Nanobody design against an LprI-like domain from Candidatus Accumulibacter

The starting design is a 118-residue nanobody (VHH) set against a helical face of the lysozyme inhibitor LprI-like N-terminal domain-containing protein from Candidatus Accumulibacter. The target sequence may be just one domain of that protein. Every structure and binding outcome here is a computed prediction, not a measurement.

Target sequence: MIGINGNALAPMVALIAICWLGIQENAWAANQDCTQAVSSAEMLTCANQRYEAADAELNRIYQQLASQLPQQRRGQLKAAQKAWIVFRDQNAAFVAGAAEGGTQYPILQVSELAEMTEQRTQQLQAHIQ

Starting nanobody: QVQLVQSGGGLVQAGGSLRLSCAASVRLFGIIDVGWYRQAPGKQRELVADIASGGYTDYADSGKGRFTISRDNAKNTVYLQMNRLKPEDTAVYYCHALRIFRSGGEAWGQGTQVTVSS

Predicted starting complex, target first:
């Protein structure tokens, strides 16, 4: 005997609001439209823009640091960066797993990639003279 | 995913020259390091040369002065010019790229045999 409780209305509006709030805290880059992102597509676009900017800056800072190092130390930096890339990708997948199967999954994943990449840039900047 | 397609290699007499090519499936922008490794039978894979996106180059002692790495960003291709080849340069040569950007990591070319006869 199957019991059916006829509560009809999942509040679709609440899901949209949660997505919007989650993006707003991470939309500090120079894209003014990202303070007003409300749809999952807009939020994902904004997360991707943040990640692309962070990636470009990390690449720039990595090359600047590497240019100041002798060859042995560049080898050590390269090894550390290889390990960091593996960690970054696995950690972002773990974080996004909280939203597995939903429209938030890629938004959480890319936002975590962006944040980790920004943090890595700061770590490397500390070694630039 | 970055795919690396190698060309060049083959059999050459000692003292001869070869140029290896490695074409990347994406722009070299975002690839922080591209280079060549080699592996002789029974030995570990070892660095030969690499070139960073900023243009600096590093060479292993075994090829220093004889090998030159260069890149052509317009063709997304990296070259290893090998001159004055010796029998001890005989190995399988692998192109390698390290990328930070999204879906990054290491990529390896398929390998190409270089054989230097005495």

Residues are numbered sequentially along each chain, not by an antibody scheme. In CDR3, Ile100 rests against target Leu58 and Gln81, Phe101 against target Glu52 and Asp55, and Arg102 against target Tyr51. The nanobody's Leu98 lies along target Lys78 and Lys82, and its CDR1 residue Ile32 touches target Tyr62. Salt bridges join the nanobody's Asp33 and Asp50 to target Lys78, its Asp58 to target Arg74, and its Glu106 to target Lys82.

Each mutant carries one or two swaps in the nanobody and is compared with the parent sequence, meaning the best design up to that point.

1. G54Y is predicted to be damaging. Gly54 in CDR2 only grazes target Gln63, and with tyrosine there the nanobody has no reliable modelled pose. The loop may lack room for a ring or need a backbone shape that suits glycine, but no contacts are available to decide.

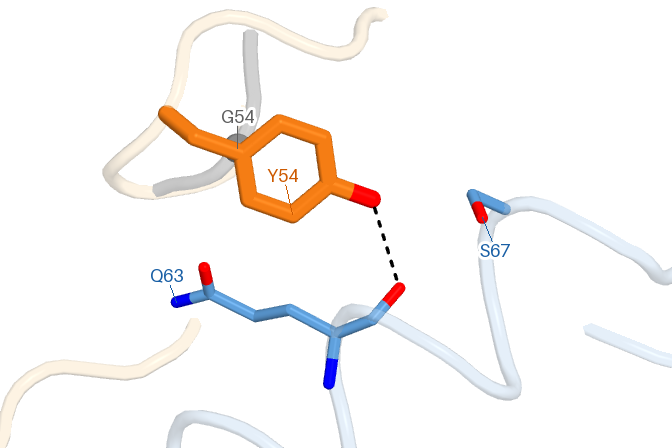
G54Y near target Gln63 and Ser67, with the old side chain in gray, the new one in orange and target residues in blue. Dashes in these pictures mark polar contacts in a single prediction; the text goes by what most predictions agree on, which may be fewer bonds.

2. With I100F, predicted affinity rises. Ile100 contacts target Leu58 and Gln81. Phenylalanine keeps both, along with the backbone hydrogen bond to target Arg88, and also reaches target Asn59, Tyr62 and Ile85. The larger ring probably fills this partly hydrophobic pocket more completely. Elsewhere, the nanobody's Ile32 gains contact with target Asn59 and its Arg102 stops packing against target Tyr51. I100F enters the parent sequence.

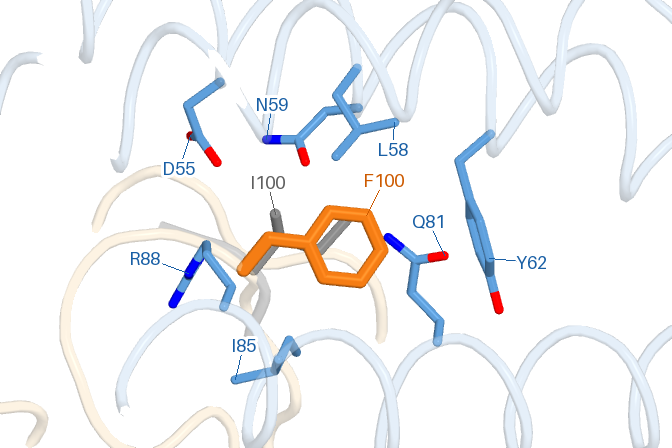
I100F among target Leu58, Asn59, Tyr62, Gln81, Ile85 and Arg88.

3. A52T lowers predicted affinity. Ala52 in CDR2 hardly meets target Gln63, whereas threonine lies against it and forms a hydrogen bond. Meanwhile the nanobody's Tyr56 loses contact with target Ala66. These changes do not clearly explain the fall, but they show that an added hydrogen bond need not help.

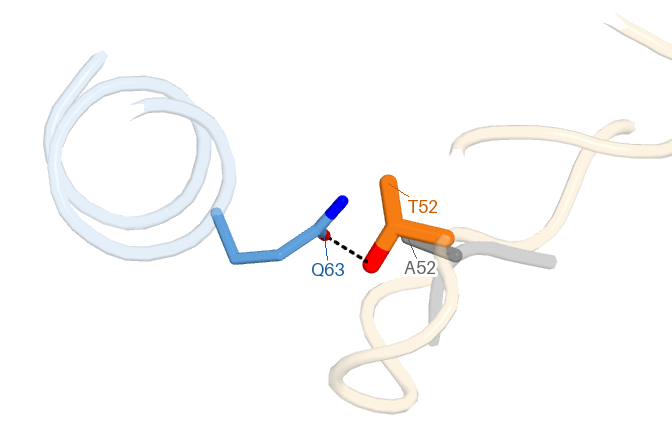
A52T beside target Gln63.

4. D58W is predicted to be severely damaging. The nanobody's Asp58 rests against target Gln71 and forms a salt bridge with target Arg74, while the mutant cannot be placed with confidence. Tryptophan removes the charge and adds considerable bulk, and this mutant alone cannot separate the two effects.

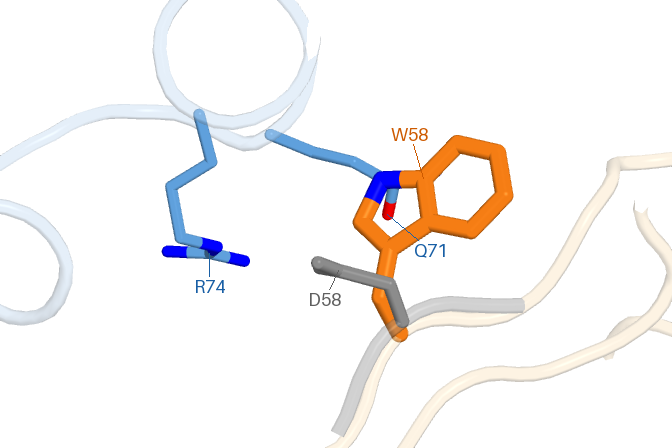
D58W laid onto the parent's pose, with target Gln71 and Arg74.

5. For D33R/D50Y, predicted affinity falls steeply. Both aspartates form salt bridges with target Lys78 in the parent, and the mutant has no dependable pose. Removing two negative charges and putting a positive one near the lysine is a plausible cause, though neither swap can be blamed individually.

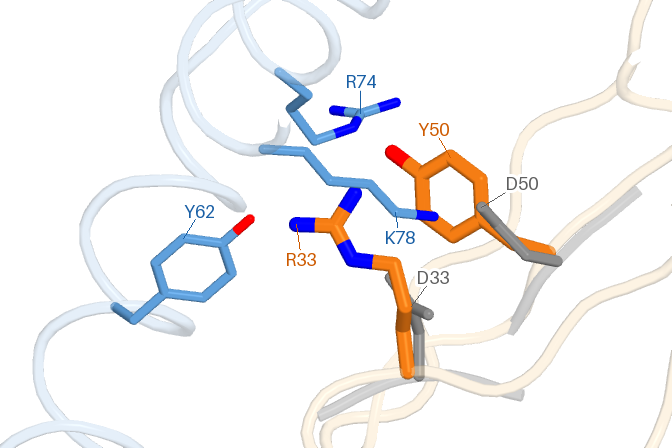
D33R/D50Y laid onto the parent's pose, with target Tyr62, Arg74 and Lys78.

6. L98E is predicted to be highly damaging. Leu98 lies against target Lys78 and Lys82, so glutamate might seem a natural partner, yet no convincing pose emerges. Lysine has a long hydrocarbon stem beneath its charged tip, and this position probably needs to cover those stems with a nonpolar surface.

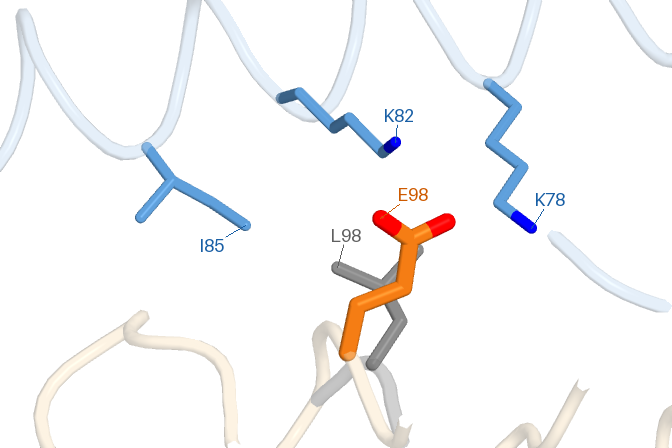
L98E laid onto the parent's pose, with target Lys78, Lys82 and Ile85.

7. R102Y is predicted to be strongly advantageous. Arg102 hydrogen-bonds to target Asn48 and makes backbone hydrogen bonds with target Tyr51 and Arg88. Tyrosine keeps only the Tyr51 bond, but it packs against target Tyr51, Asp89 and Leu113 and hydrogen-bonds to target Gln109. A ring with a polar tip appears well matched to this mixed patch, even though the nanobody's Phe101 loses a backbone hydrogen bond to target Asp55. The swap is carried forward.

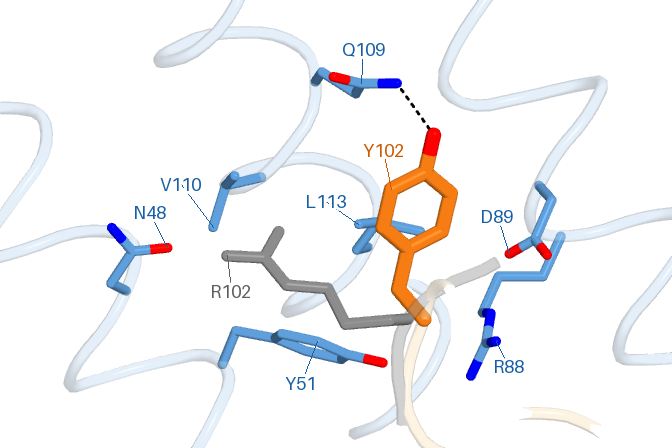
R102Y with target Asn48, Tyr51, Arg88, Asp89, Gln109 and Leu113.

8. I32N brings a large fall in predicted affinity. Ile32 sits against target Asn59 and Tyr62. Asparagine trades that packing for a hydrogen bond to Asn59 and keeps the backbone bond to target Gln63. Among other shifts, the nanobody's Asp33 loses its salt bridge to target Lys78. The likely lesson is that a polar amide cannot replace hydrophobic cover on the target's tyrosine ring.

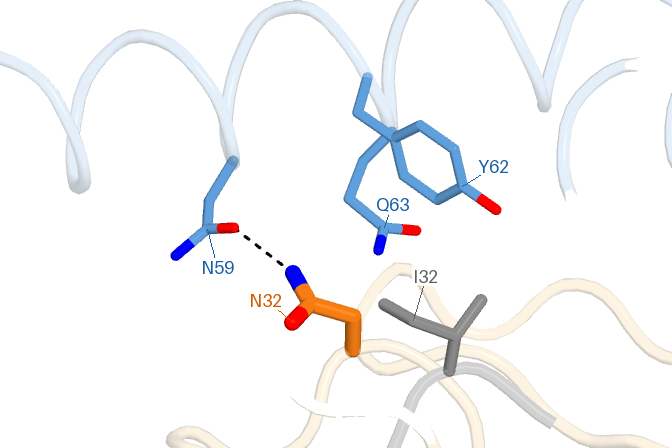
I32N with target Asn59, Tyr62 and Gln63.

9. Predicted affinity falls sharply with F101V. Phe101 spreads across target Tyr51, Glu52 and Asp55, whereas valine only brushes target Tyr51 and Arg88. The nanobody's Phe100 picks up contact with target Asn59, which does not make up the difference. Valine is hydrophobic too, but it seems too short to span this stretch of helix.

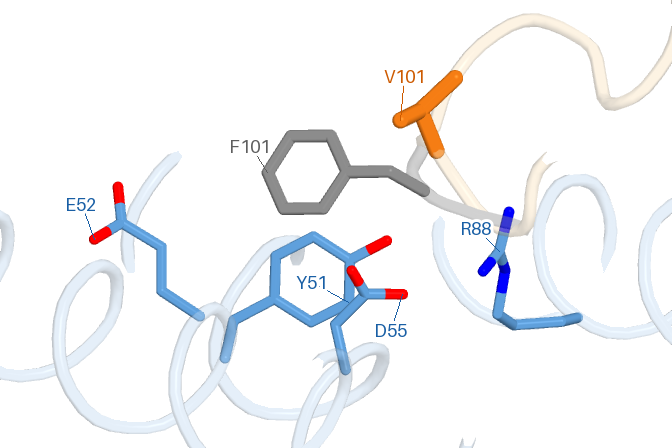
F101V with target Tyr51, Glu52, Asp55 and Arg88.

10. I31A is predicted to be damaging. Ile31 in CDR1 makes only a glancing contact with target Gln63, and alanine makes no lasting one. The larger changes are in CDR3, where Tyr102 loses its packing on target Tyr51 and Asp89, and the backbone hydrogen bond to Tyr51 passes from Tyr102 to Phe101. Ile31 may therefore help by supporting the loops.

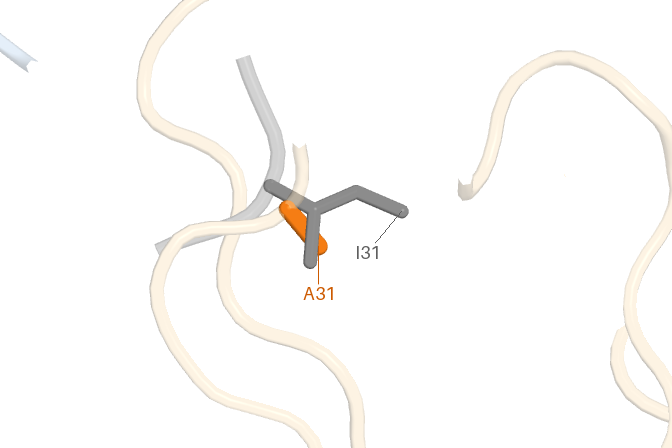
I31A with the parent laid onto the mutant's pose and no target residue close enough to draw.

11. S103G raises predicted affinity. Neither serine nor glycine holds a stable contact with the target, so the contacts do not explain the gain. Glycine allows backbone angles that other residues disfavor, which may let CDR3 settle more comfortably. S103G joins the parent sequence.

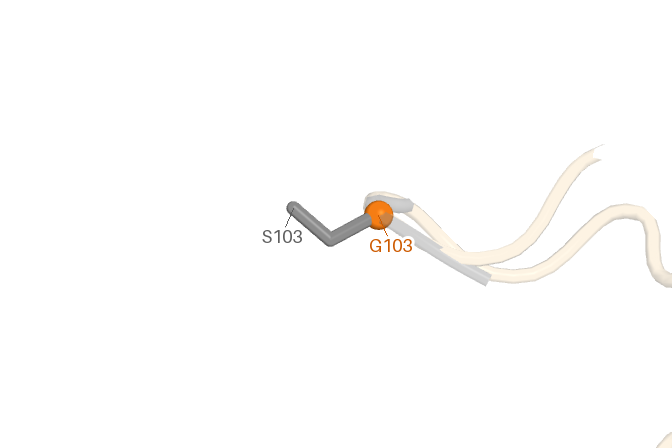
S103G, with no target residue near enough to be drawn.

12. L98W is predicted to be tolerated, leaving affinity about the same. Tryptophan keeps leucine's contacts with target Lys78 and Lys82 and extends to target Gln81 and Ile85. Together with L98E, this suggests that nonpolar character matters more here than size. The wider contact brings no clear gain, so the parent keeps Leu98.

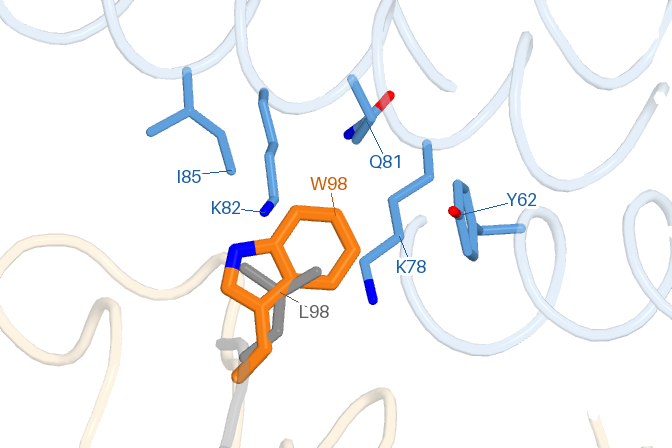
L98W with target Tyr62, Lys78, Gln81, Lys82 and Ile85.

13. A52L/Y59H is predicted to be advantageous. Leu52 packs against target Gln63, which alanine scarcely reached, and His59 retains the backbone hydrogen bond that Tyr59 made with target Gln71. The nanobody's Asp33 and framework Tyr37 gain contacts with target Lys78, while its Ile32 and Tyr56 lose hydrogen bonds to Gln63. Leucine may fill the space well, but threonine also touched Gln63 and fared worse, and neither swap is tested alone. Both pass into the parent sequence.

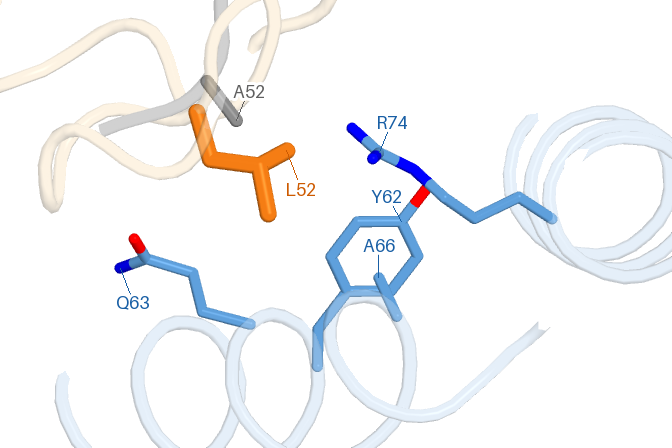
The A52L swap with target Tyr62, Gln63, Ala66 and Arg74.

14. D50W/F100H causes a steep drop in predicted affinity. Asp50 now forms salt bridges with both target Arg74 and Lys78, and tryptophan can only lie against them. His100 still contacts target Leu58, Tyr62 and Ile85, but meets target Asn59 and Gln81 through hydrogen bonds in place of packing. The lost charge, the more polar ring in the pocket, or both could be responsible.

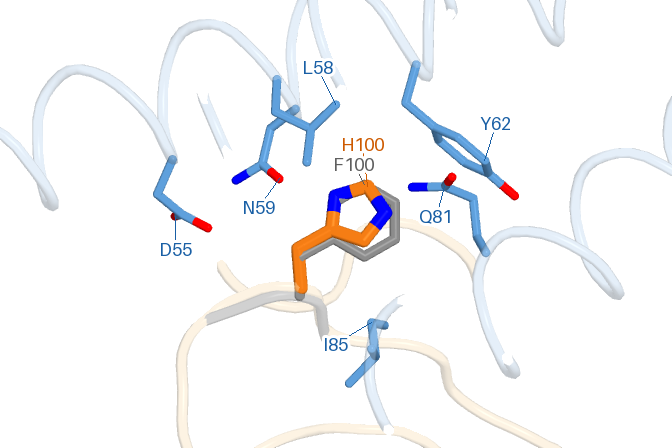
The F100H swap with target Leu58, Asn59, Tyr62, Gln81 and Ile85.

15. Y56F/D58G leaves predicted affinity essentially unchanged. Phe56 lies against target Ser67 and Arg74 just as tyrosine does. Gly58 gives up the salt bridge to Arg74 and the contacts with target Gln71, and the nanobody's His59 loses its backbone bond to Gln71. That salt bridge thus looks dispensable in this setting, which points to bulk as the likelier problem in D58W. The parent sequence stays as it is.

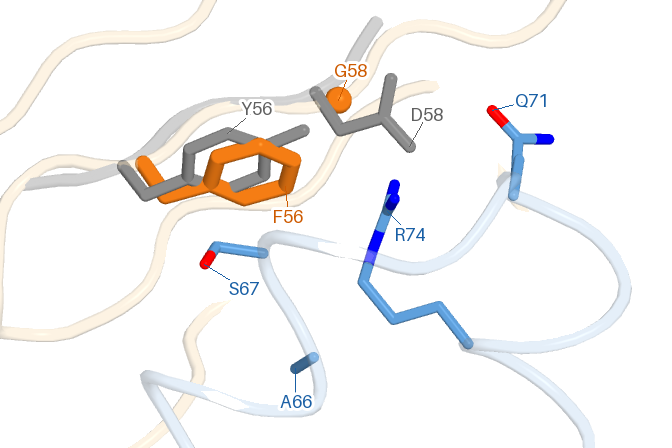
Y56F/D58G with target Ala66, Ser67, Gln71 and Arg74.

16. With I32L/F101M, predicted affinity falls. Leu32 touches the same target residues as isoleucine: Asn59, Tyr62 and Gln63. Met101 keeps target Tyr51 and Asp55 but no longer reaches target Glu52, and the nanobody's Asp33 and Leu47 also lose some packing. Reduced coverage at position 101 would agree with F101V, although the leucine may contribute.

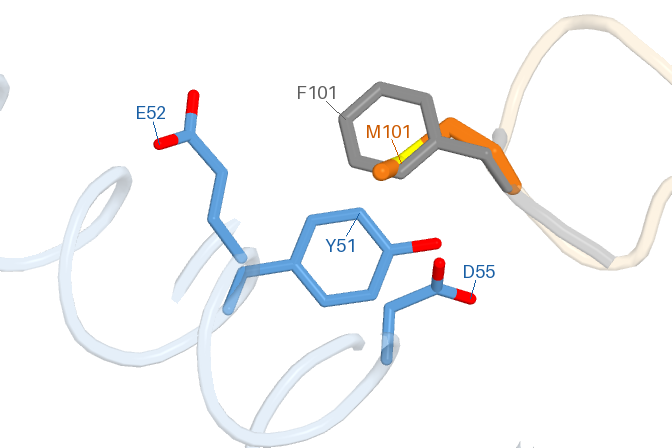
The F101M swap with target Tyr51, Glu52 and Asp55.

17. Y102S/E106D is predicted to be damaging. Ser102 keeps the packing and backbone hydrogen bond with target Tyr51, but loses tyrosine's contacts with target Asp89, Gln109 and Leu113. Asp106 preserves glutamate's salt bridge to target Lys82. The missing ring is the more visible loss, though the pair does not isolate it.

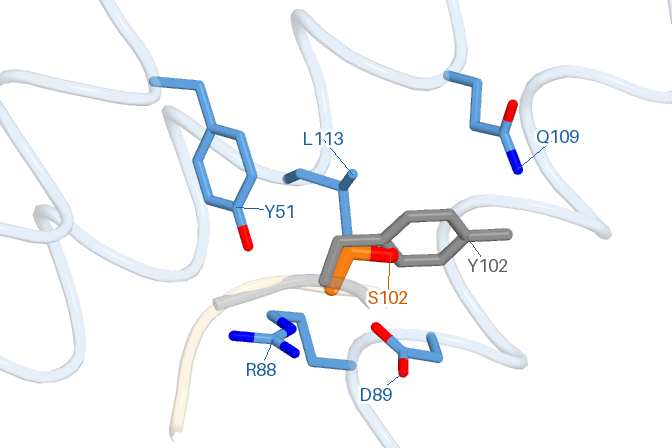
The Y102S swap with target Tyr51, Arg88, Asp89, Gln109 and Leu113.

The best design overall is the parent sequence reached at mutant 13, carrying A52L/Y59H/I100F/R102Y/S103G. Its predicted affinity is far above that of the start, and its interface is modelled with confidence.

Final nanobody: QVQLVQSGGGLVQAGGSLRLSCAASVRLFGIIDVGWYRQAPGKQRELVADILSGGYTDHADSGKGRFTISRDNAKNTVYLQMNRLKPEDTAVYYCHALRFFYGGGEAWGQGTQVTVSS

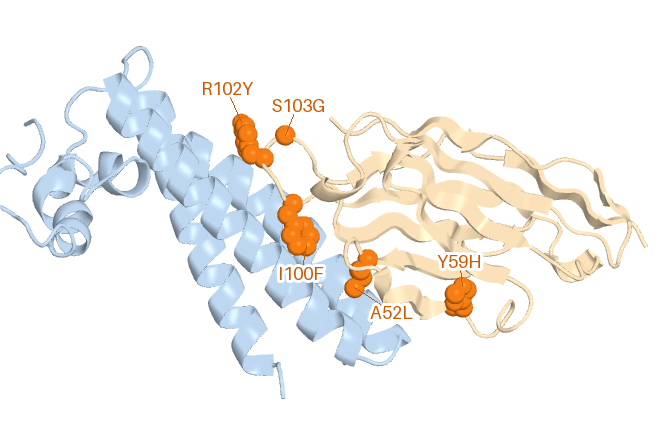
The whole final complex, with the target in pale blue, the nanobody in pale orange and the side chains that differ from the start as orange spheres.

Against this target, the predictions favor three consecutive aromatic residues in CDR3. Phe100 fills the pocket at target Leu58, Tyr62 and Ile85, Phe101 covers the helix from target Tyr51 to Asp55, and Tyr102 reaches target Gln109 and Leu113. Glycine is preferred to serine just after them. The nanobody also does best with hydrophobic side chains at 32, over target Tyr62, and at 98, along the target's lysine stems.

Around this core, the predictions favor keeping the nanobody's Asp33 and Asp50 opposite target Lys78 and Arg74, although they are only ever changed in double mutants. An acidic residue at 106 pairs with target Lys82. Leu52 and His59 are favored as a pair, while positions 56 and 58 allow some latitude. The changes to avoid are bulky rings at 54 or 58, threonine at 52, polar or charged replacements at 32 or 98, and smaller side chains at 31 or across the aromatic trio.